The nanobody in this run covers a patch of ribonuclease P protein component 2, from Candidatus Woesearchaeota, that spans two helices and the neighboring strands and loops. Hydrophobic side chains lie through the patch, with charged ones around them.

Target: MTHIKPLRPSLRERKRYVVFEVISRSGVRDVKAICKAIRAAFLEFAGRIGRAAASLHVMDKEFNEEKQRGIIRINHCFVDHLRASTTFIRKIGRTKVILKSVGVSGILKKARKRYFT

Starting nanobody: QVQLVESGGGLVQAGGSLRLSCAASGYTVDDLNTGWFRQAPGKEREGVAAMLSSGGTILYADSVKGRFTISRDKGKNTVYLQMDSLKPEDTATYYCAARHTRDYSPDAVQWGQGTQVTVSS

This is the structural model for those sequences.
């Protein structure tokens, strides 16, 4: 009996968890505005094909207001695209900000442990 | 802070070429994330090209991929946008932007004043 092997992970979408920090004078509490700004910056360069392939998800429930850090889940091929596109963000809502790329992990639990504790 | 001055815009026929320059001062271009953006009248600003400071990661908008090339010259401390096979749809004000990779101040992202590109049919 012949079995069809499942596709290797390298032939399927693999995710990365990008940890970012929002640096501002007062802190940003509007998580929806943070998500909107990141998504908009990414889409400035992504086009229709990149938009679909990236599977960009800003994980709003992971946002830590005390540390001003959050996590973005994205296809591994688009991590540098995300970093390059978001480096130019200057404000979220009316608050001047700068985004810092803190780190990247292939595993969500490791991202939390390494960058939120 | 980095200061940026764009030049090289102008009027060109469709199918023609232009090279935009963005002269940087205050920091070496090797320490900057750099990019080109454009805005046509009545439209939202859009990204054109970006380059991380390492030089190894370069992005292009789908609409310009294969026609535009971002590059930099350390000696002249300048970022370039080579624009080939220009189309009327490329007509816009072009801006360069830069950010020092270790600058986390609120004013870390700096923009030039822009240069006009007009592509006639």
């Amino acid at each position: 009996m012949t079995h069809i092997k499942p596709l290797r992970p390298s032939l399927r979408e693999r995710k990365r968890y990008v940890v970012f920090e929002v640096i501002s004078r007062s802190g940003v509490r509007d998580v929806k505005a943070i998500c909107k700004a990141i998504r908009a910056a990414f889409l400035e360069f992504a086009g229709r094909i990149g938009r679909a392939a990236a599977s960009l998800h800003v994980m709003d429930k992971e946002f830590n207001e005390e540390k001003q850090r959050g996590i973005i889940r994205i296809n591994h091929c688009f991590v540098d695209h995300l970093r390059a596109s978001t480096t130019f963000i200057r404000k979220i809502g009316r608050t001047k900000v700068i985004l810092k790329s803190v780190g990247v992990s292939g595993i969500l639990k490791k991202a939390r442990k390494r960058y939120f504790t | 802070q980095v200061q940026l001055v764009e030049s090289g815009g102008g009027l060109v026929q469709a199918g023609g070429s232009l090279r935009l320059s963005c002269a940087a001062s205050g920091y070496t271009v090797d320490d900057l994330n750099t990019g080109w953006f454009r805005q046509a009248p009545g439209k939202e600003r859009e990204g054109v090209a970006a380059m991380l400071s390492s030089g190894g990661t370069i992005l292009y908008a789908d609409s310009v991929k294969g026609r535009f090339t971002i590059s930099r010259d350390k000696g002249k401390n300048t970022v370039y946008l080579q624009m080939d096979s220009l189309k009327p749809e490329d007509t816009a004000t072009y801006y360069c932007a830069a950010r020092h990779t270790r600058d986390y101040s609120p004013d870390a992202v700096q923009w030039g004043q822009g240069t006009q590109v007009t592509v006639s049919s």

The structures and binding effects described here are all computed, not measured. Residues are numbered sequentially along each chain, without an antibody numbering scheme.

At the start, the nanobody's framework and CDR2 cover the target's helices around Phe45, Ala84 and Phe88, while CDR3 reaches the strands at Ile23, Ile98 and Lys100. Every change is made to the nanobody, and each design is compared with its parent, the best design so far.

What does Gly35Arg + Ala98Gly do in CDR1 and CDR3? Predicted affinity is far lower. Both original residues only graze the target's Phe88, and the variant has no reliable placement. Arginine may crowd a tight space, or glycine may loosen the base of CDR3, but the two effects cannot be separated.

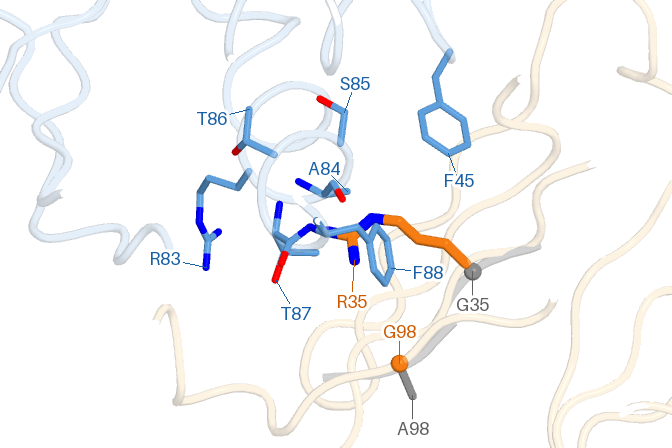
Gly35Arg + Ala98Gly overlaid on the parent's pose near Phe45, Thr87 and Phe88, with old side chains gray, new ones orange and target residues blue. Here and below, any dashes link polar atoms that lie close in one sampled model; the text follows the consensus of the predictions, so the two can differ.

How does Arg99Gln + Tyr104Ser fare in CDR3? It is predicted to bind much worse. In the parent, Arg99 hydrogen-bonds to the backbone of target Thr87 and Leu99, while Tyr104 rests against target Ile23, Ile98 and Lys100. With both shortened, no convincing complex emerges, and either change could be responsible.

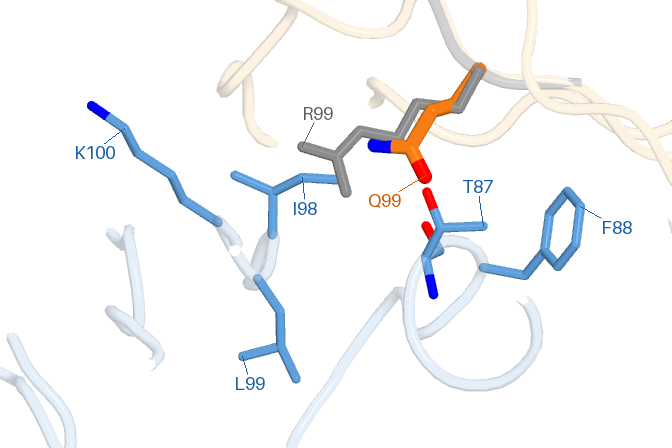
Arg99Gln overlaid on the parent's pose beside target Thr87, Ile98 and Leu99.

What about Arg99Tyr alone? This is expected to reduce affinity sharply, and the binding mode becomes uncertain. Arginine's long, flexible side chain ends in several hydrogen-bond donors, well suited to backbone carbonyls. A rigid ring with one hydroxyl probably cannot reproduce its links to target Thr87 and Leu99.

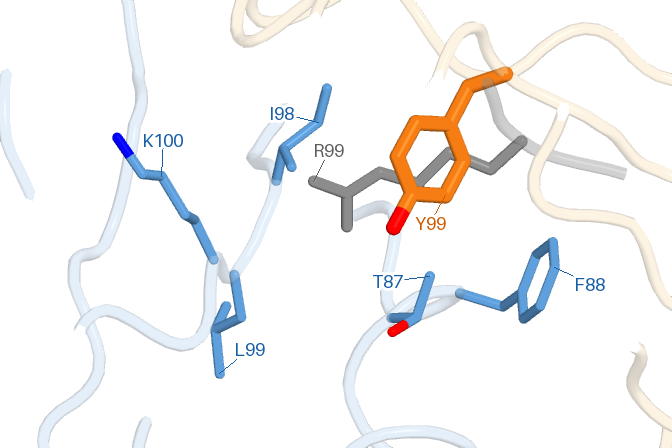
Arg99Tyr with target Thr87, Phe88, Ile98 and Leu99.

What happens with Val109Glu, toward the end of CDR3? Predicted affinity is lower. Valine packs against target Phe88 and Arg90, whereas glutamate only brushes them and makes no salt bridge with the arginine. The nanobody's Arg99 also loses its bond to target Leu99, and its Ala108 leaves target Ile98. This spot seems to prefer a compact hydrophobic group.

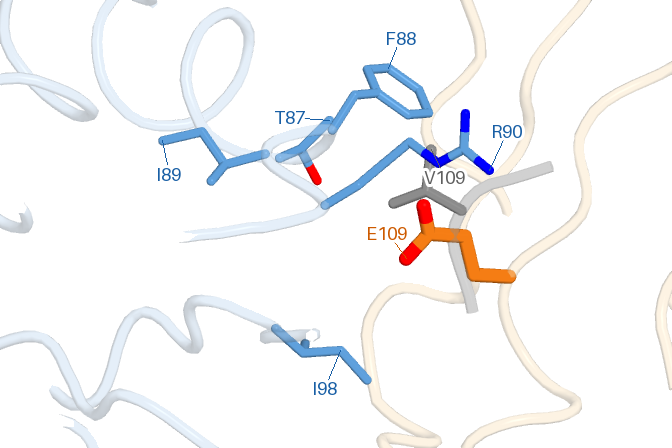
Val109Glu beside target Phe88, Arg90 and Ile98.

How does Thr34Met + Arg99Val do, in CDR1 and CDR3? The design is predicted to bind far worse, with no dependable pose. Thr34 has little contact with target Phe88 to lose, while valine has none of Arg99's side-chain donors. That makes position 99 the likelier cause, though methionine is not tested alone.

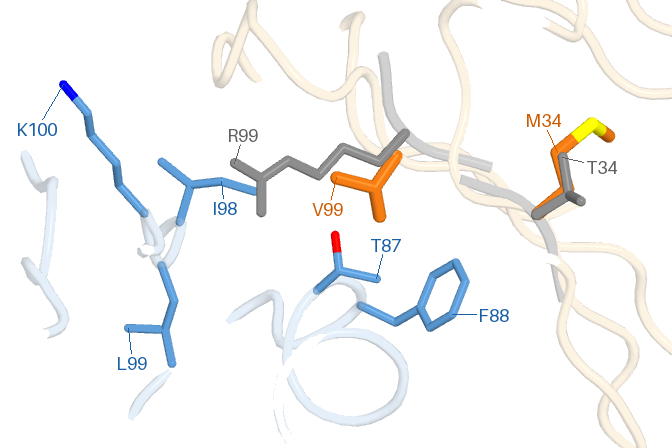
Thr34Met + Arg99Val overlaid on the parent's pose near target Thr87, Phe88 and Leu99.

And Thr57Val + Arg99Ser, in CDR2 and CDR3? The pair is expected to hurt badly, and the complex cannot be placed with confidence. Valine lacks the hydroxyl with which Thr57 bonds to target Asp80. Serine is polar, but probably too short to reach the target backbone as Arg99 does. Both losses may count.

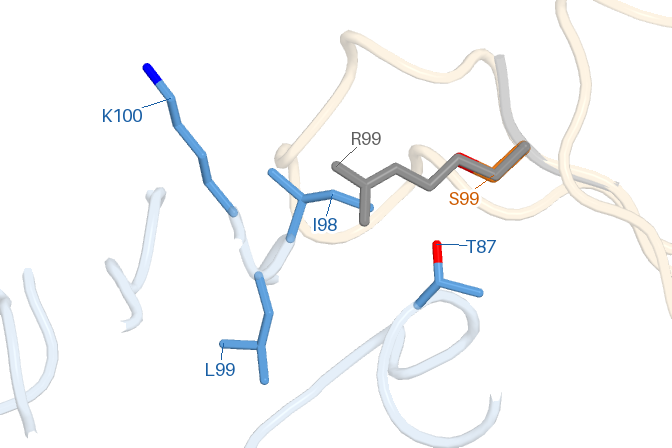
Arg99Ser overlaid on the parent's pose near target Thr87, Ile98 and Leu99.

What does Tyr104Asp do in CDR3? It is predicted to bind better. Aspartate gives up tyrosine's contact with target Ile98, keeps those with Ile23 and Lys100, and adds a salt bridge to Lys100. Pairing with that charge plausibly outweighs the lost ring.

Elsewhere, CDR2 gains packing against target Asp80 and Arg83, while the nanobody's Asn33 loses its hydrogen bond to target Thr87. This design becomes the parent.

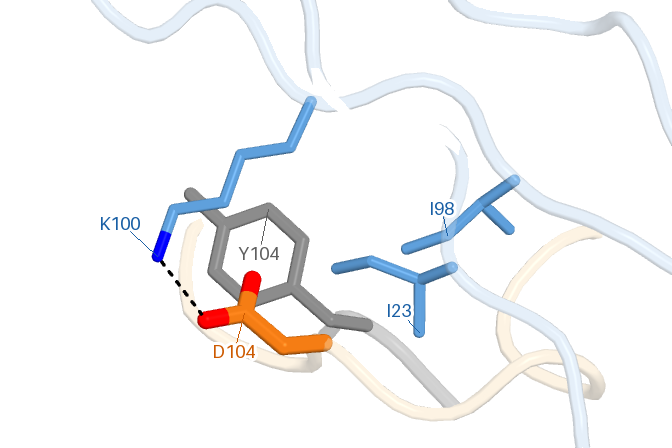
Tyr104Asp with target Ile23, Ile98 and Lys100.

How does Arg99Gln fare by itself on this parent? Predicted affinity falls steeply, and no trustworthy pose remains. Glutamine can donate hydrogen bonds, but it is shorter than arginine and uncharged. Polarity alone appears insufficient to hold the backbone of target Thr87 and Leu99.

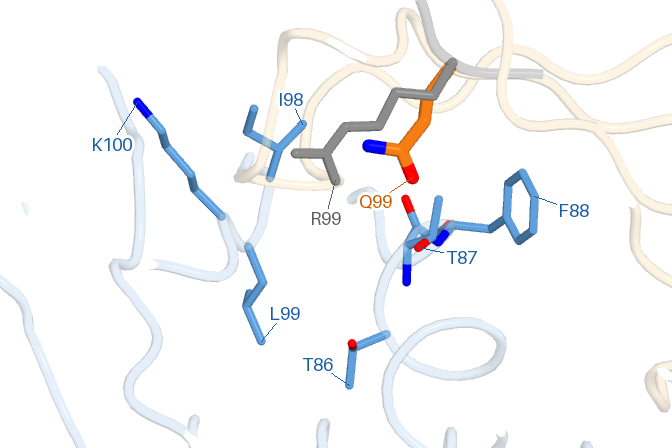
Arg99Gln overlaid on the parent's pose near target Thr87, Phe88 and Leu99.

What comes of Thr34Ile + His100Asn, in CDR1 and CDR3? Predicted affinity is essentially unchanged. Position 34 still only skims target Phe88, and position 100 has no lasting contact either way. The nanobody's Asn33 regains its bond to target Thr87, and both it and Arg99 now pack against target Phe88, but Asp104 slips off target Ile23. The parent stays.

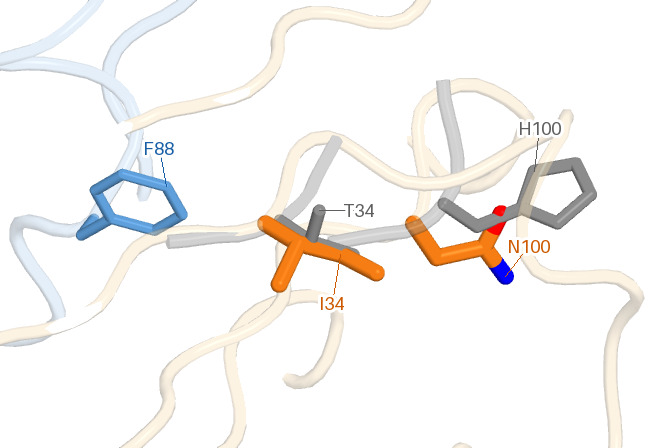
Thr34Ile + His100Asn with target Phe88.

What about Ser105Ala in CDR3? It is expected to reduce affinity greatly. Serine and alanine both make only glancing contact with target Ile98, so direct contacts do not explain this. Among several shifts elsewhere, the nanobody's Asp107 loses its salt bridge to target Lys96. The serine hydroxyl may help shape the loop.

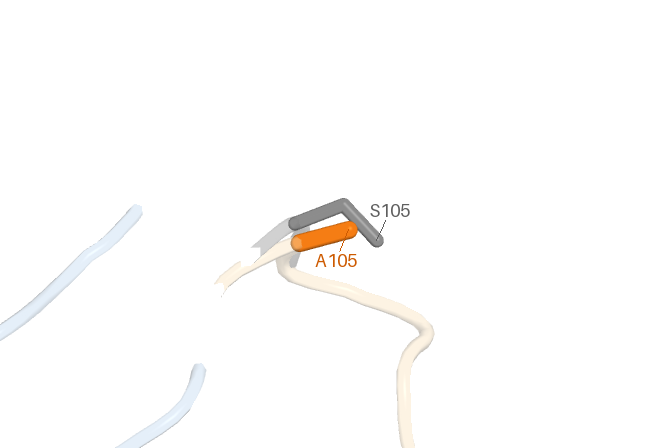
Ser105Ala, with no target residue close enough to draw.

How does Gly55Ser do in CDR2? The design is predicted to bind about as well as its parent. Neither residue has a steady contact with the target, and the small added side chain seems to be tolerated. It is not carried forward.

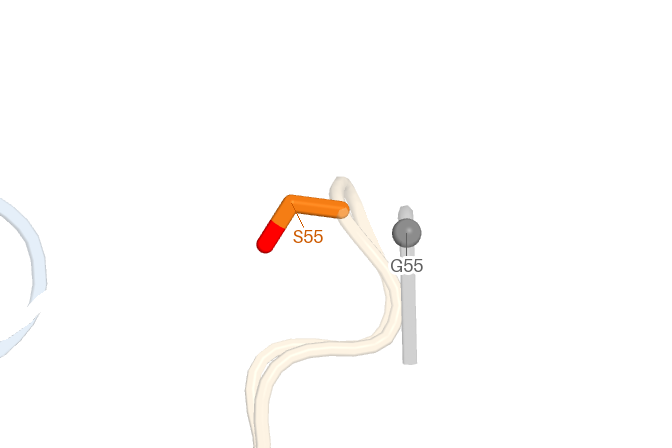
Gly55Ser, with no target residue near enough to show.

What does Leu59Arg do, also in CDR2? Predicted affinity is much lower. Leucine lies against target Phe45, Asp80 and His81. Arginine keeps the latter two and forms a salt bridge with Asp80, but leaves Phe45, and the nanobody's Asp107 again loses its bridge to target Lys96. A long charged side chain here may unsettle the wider fit by more than its new bridge repays.

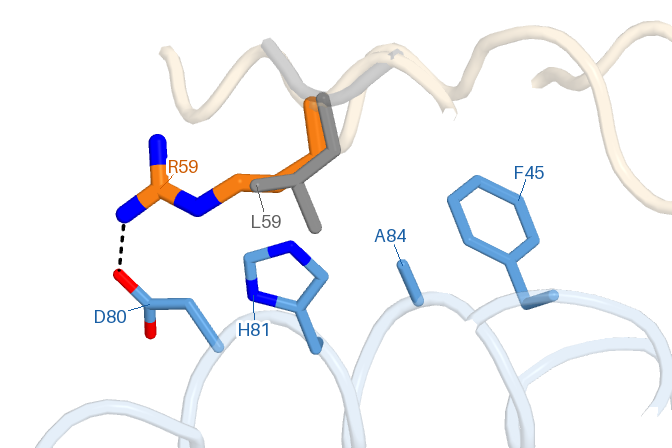
Leu59Arg with target Phe45, Asp80, His81 and Ala84.

What happens with Asn33Asp + Ser53Val, in CDR1 and CDR2? The pair is expected to enhance affinity. Aspartate packs against target Thr87 as asparagine did, and position 53 still makes no steady contact. The differences lie elsewhere: the nanobody's Thr57 and the backbone of its Ser54 gain hydrogen bonds to target Arg83, while the framework loses some packing against target Glu44.

CDR2 may settle more favorably, though neither change can be credited alone. Both pass into the new parent.

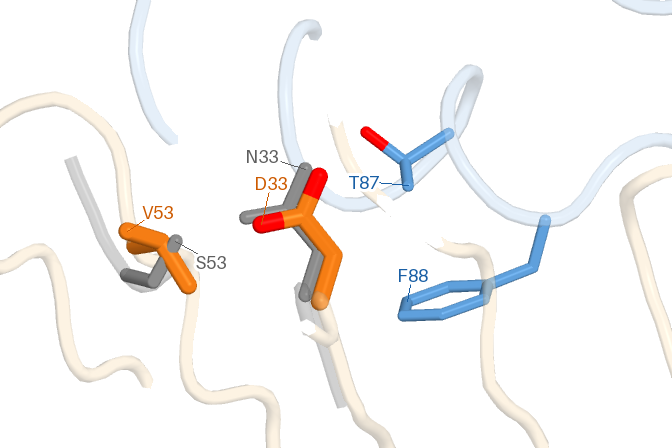
Asn33Asp + Ser53Val with target Thr87 and Phe88.

How does Ala97Gly fare at the base of CDR3? Predicted affinity holds roughly level. Alanine's methyl packs against target Phe88, and glycine hardly reaches it. That small contact seems dispensable, perhaps because other nanobody residues also cover the ring. The parent keeps its alanine.

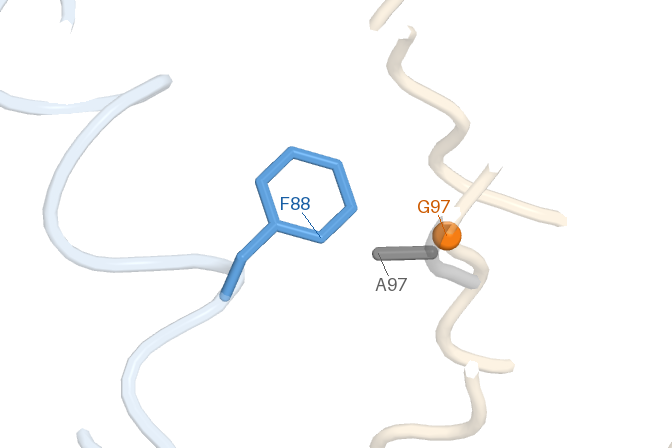
Ala97Gly beside target Phe88.

What about Arg99Trp + Asp107Asn in CDR3? This design is predicted to bind far worse and has no credible pose. Tryptophan is bulky and lacks arginine's array of donors. Asparagine removes the charge with which Asp107 pairs with target Lys96 and, in this parent, Arg25. The result does not isolate the value of those bridges.

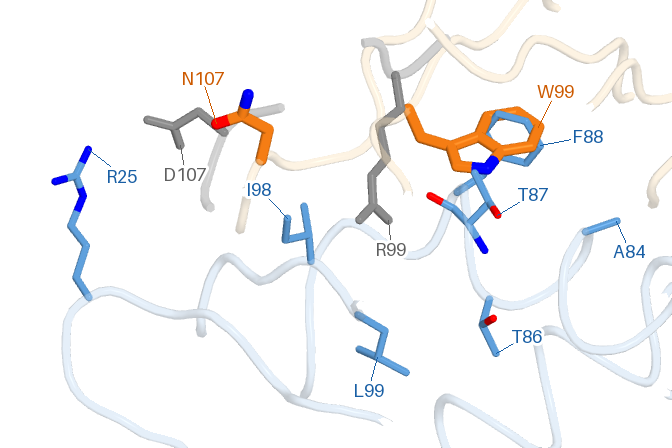
Arg99Trp + Asp107Asn overlaid on the parent's pose near target Arg25, Thr87 and Leu99.

How does Thr57Asp + Arg99Ile do, in CDR2 and CDR3? It is expected to hurt severely, leaving the binding mode unresolved. Thr57 sits against target Asp80 and bonds to target Arg83, so an aspartate would face both repulsion and attraction. Isoleucine's side chain cannot replace Arg99's hydrogen bonds, which may be explanation enough.

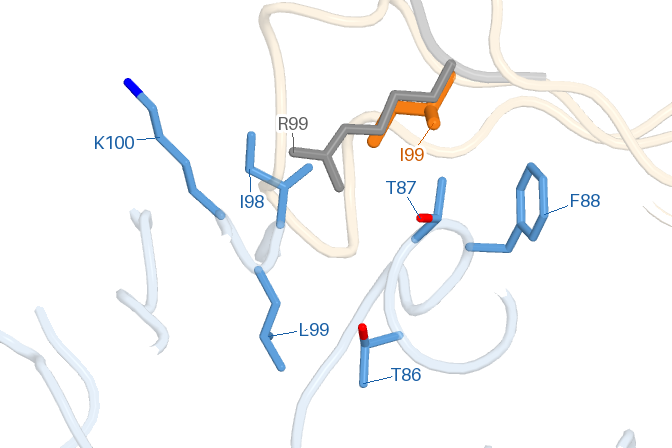
Arg99Ile overlaid on the parent's pose near target Thr87, Ile98 and Leu99.

What comes of Leu52Pro + Leu59Phe in CDR2? Predicted affinity drops a long way, and no reliable complex is found. In the parent, Leu52 covers target Arg83, Ala84 and Thr87, and Leu59 meets target Asp80 and His81. Proline could distort the backbone, or phenylalanine could crowd the target helix.

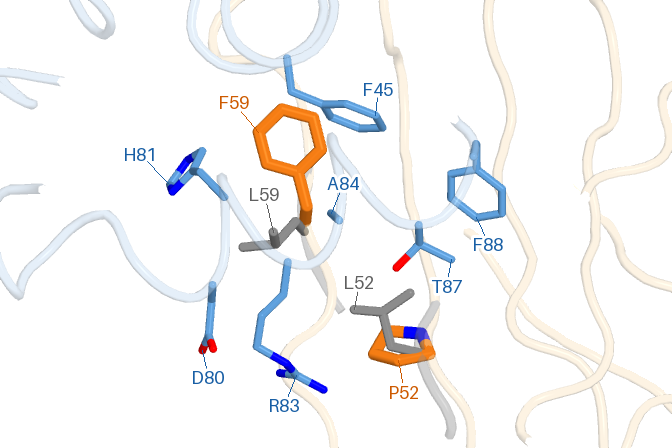
Leu52Pro + Leu59Phe overlaid on the parent's pose near target Asp80, His81, Arg83 and Ala84.

The best design overall carries Asn33Asp + Ser53Val + Tyr104Asp. It is predicted to bind far better than the starting nanobody, with a confidently modelled interface.

Final nanobody: QVQLVESGGGLVQAGGSLRLSCAASGYTVDDLDTGWFRQAPGKEREGVAAMLVSGGTILYADSVKGRFTISRDKGKNTVYLQMDSLKPEDTATYYCAARHTRDDSPDAVQWGQGTQVTVSS

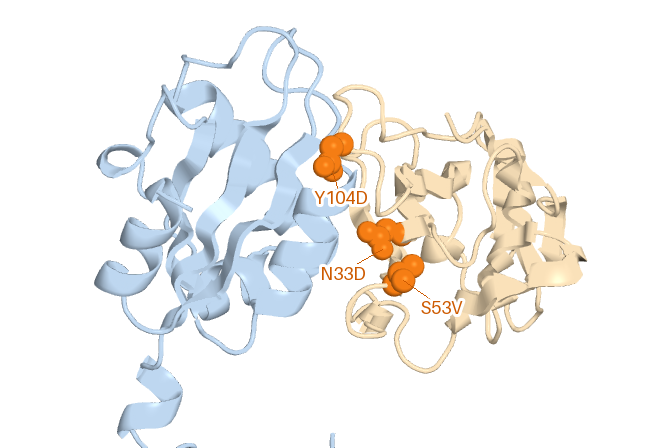
The final complex, with the target pale blue, the nanobody pale orange and the side chains that differ from the start as orange spheres.

For this target, the predictions most clearly favor arginine at nanobody position 99, reaching the backbone of target Thr87 and Leu99. Every design without it, including two single replacements, has much lower predicted affinity. They also favor aspartate at 104, facing target Lys100. Keeping Ser105 looks important, and Asp107, paired with target Arg25 and Lys96, is probably worth preserving too.

Over the helices, the favored design has hydrophobic side chains: Phe37 against target Phe45 and Phe88, Val109 against target Phe88 and Arg90, and leucines at 52 and 59. Asp33 and Val53 are favored as a pair, accompanied by new CDR2 hydrogen bonds to target Arg83.

The predictions argue against glutamate at 109 and arginine at 59, even with opposite charges close by. They also disfavor the pairs Gly35Arg + Ala98Gly and Leu52Pro + Leu59Phe. Charge seems to help here only where the surrounding fit survives.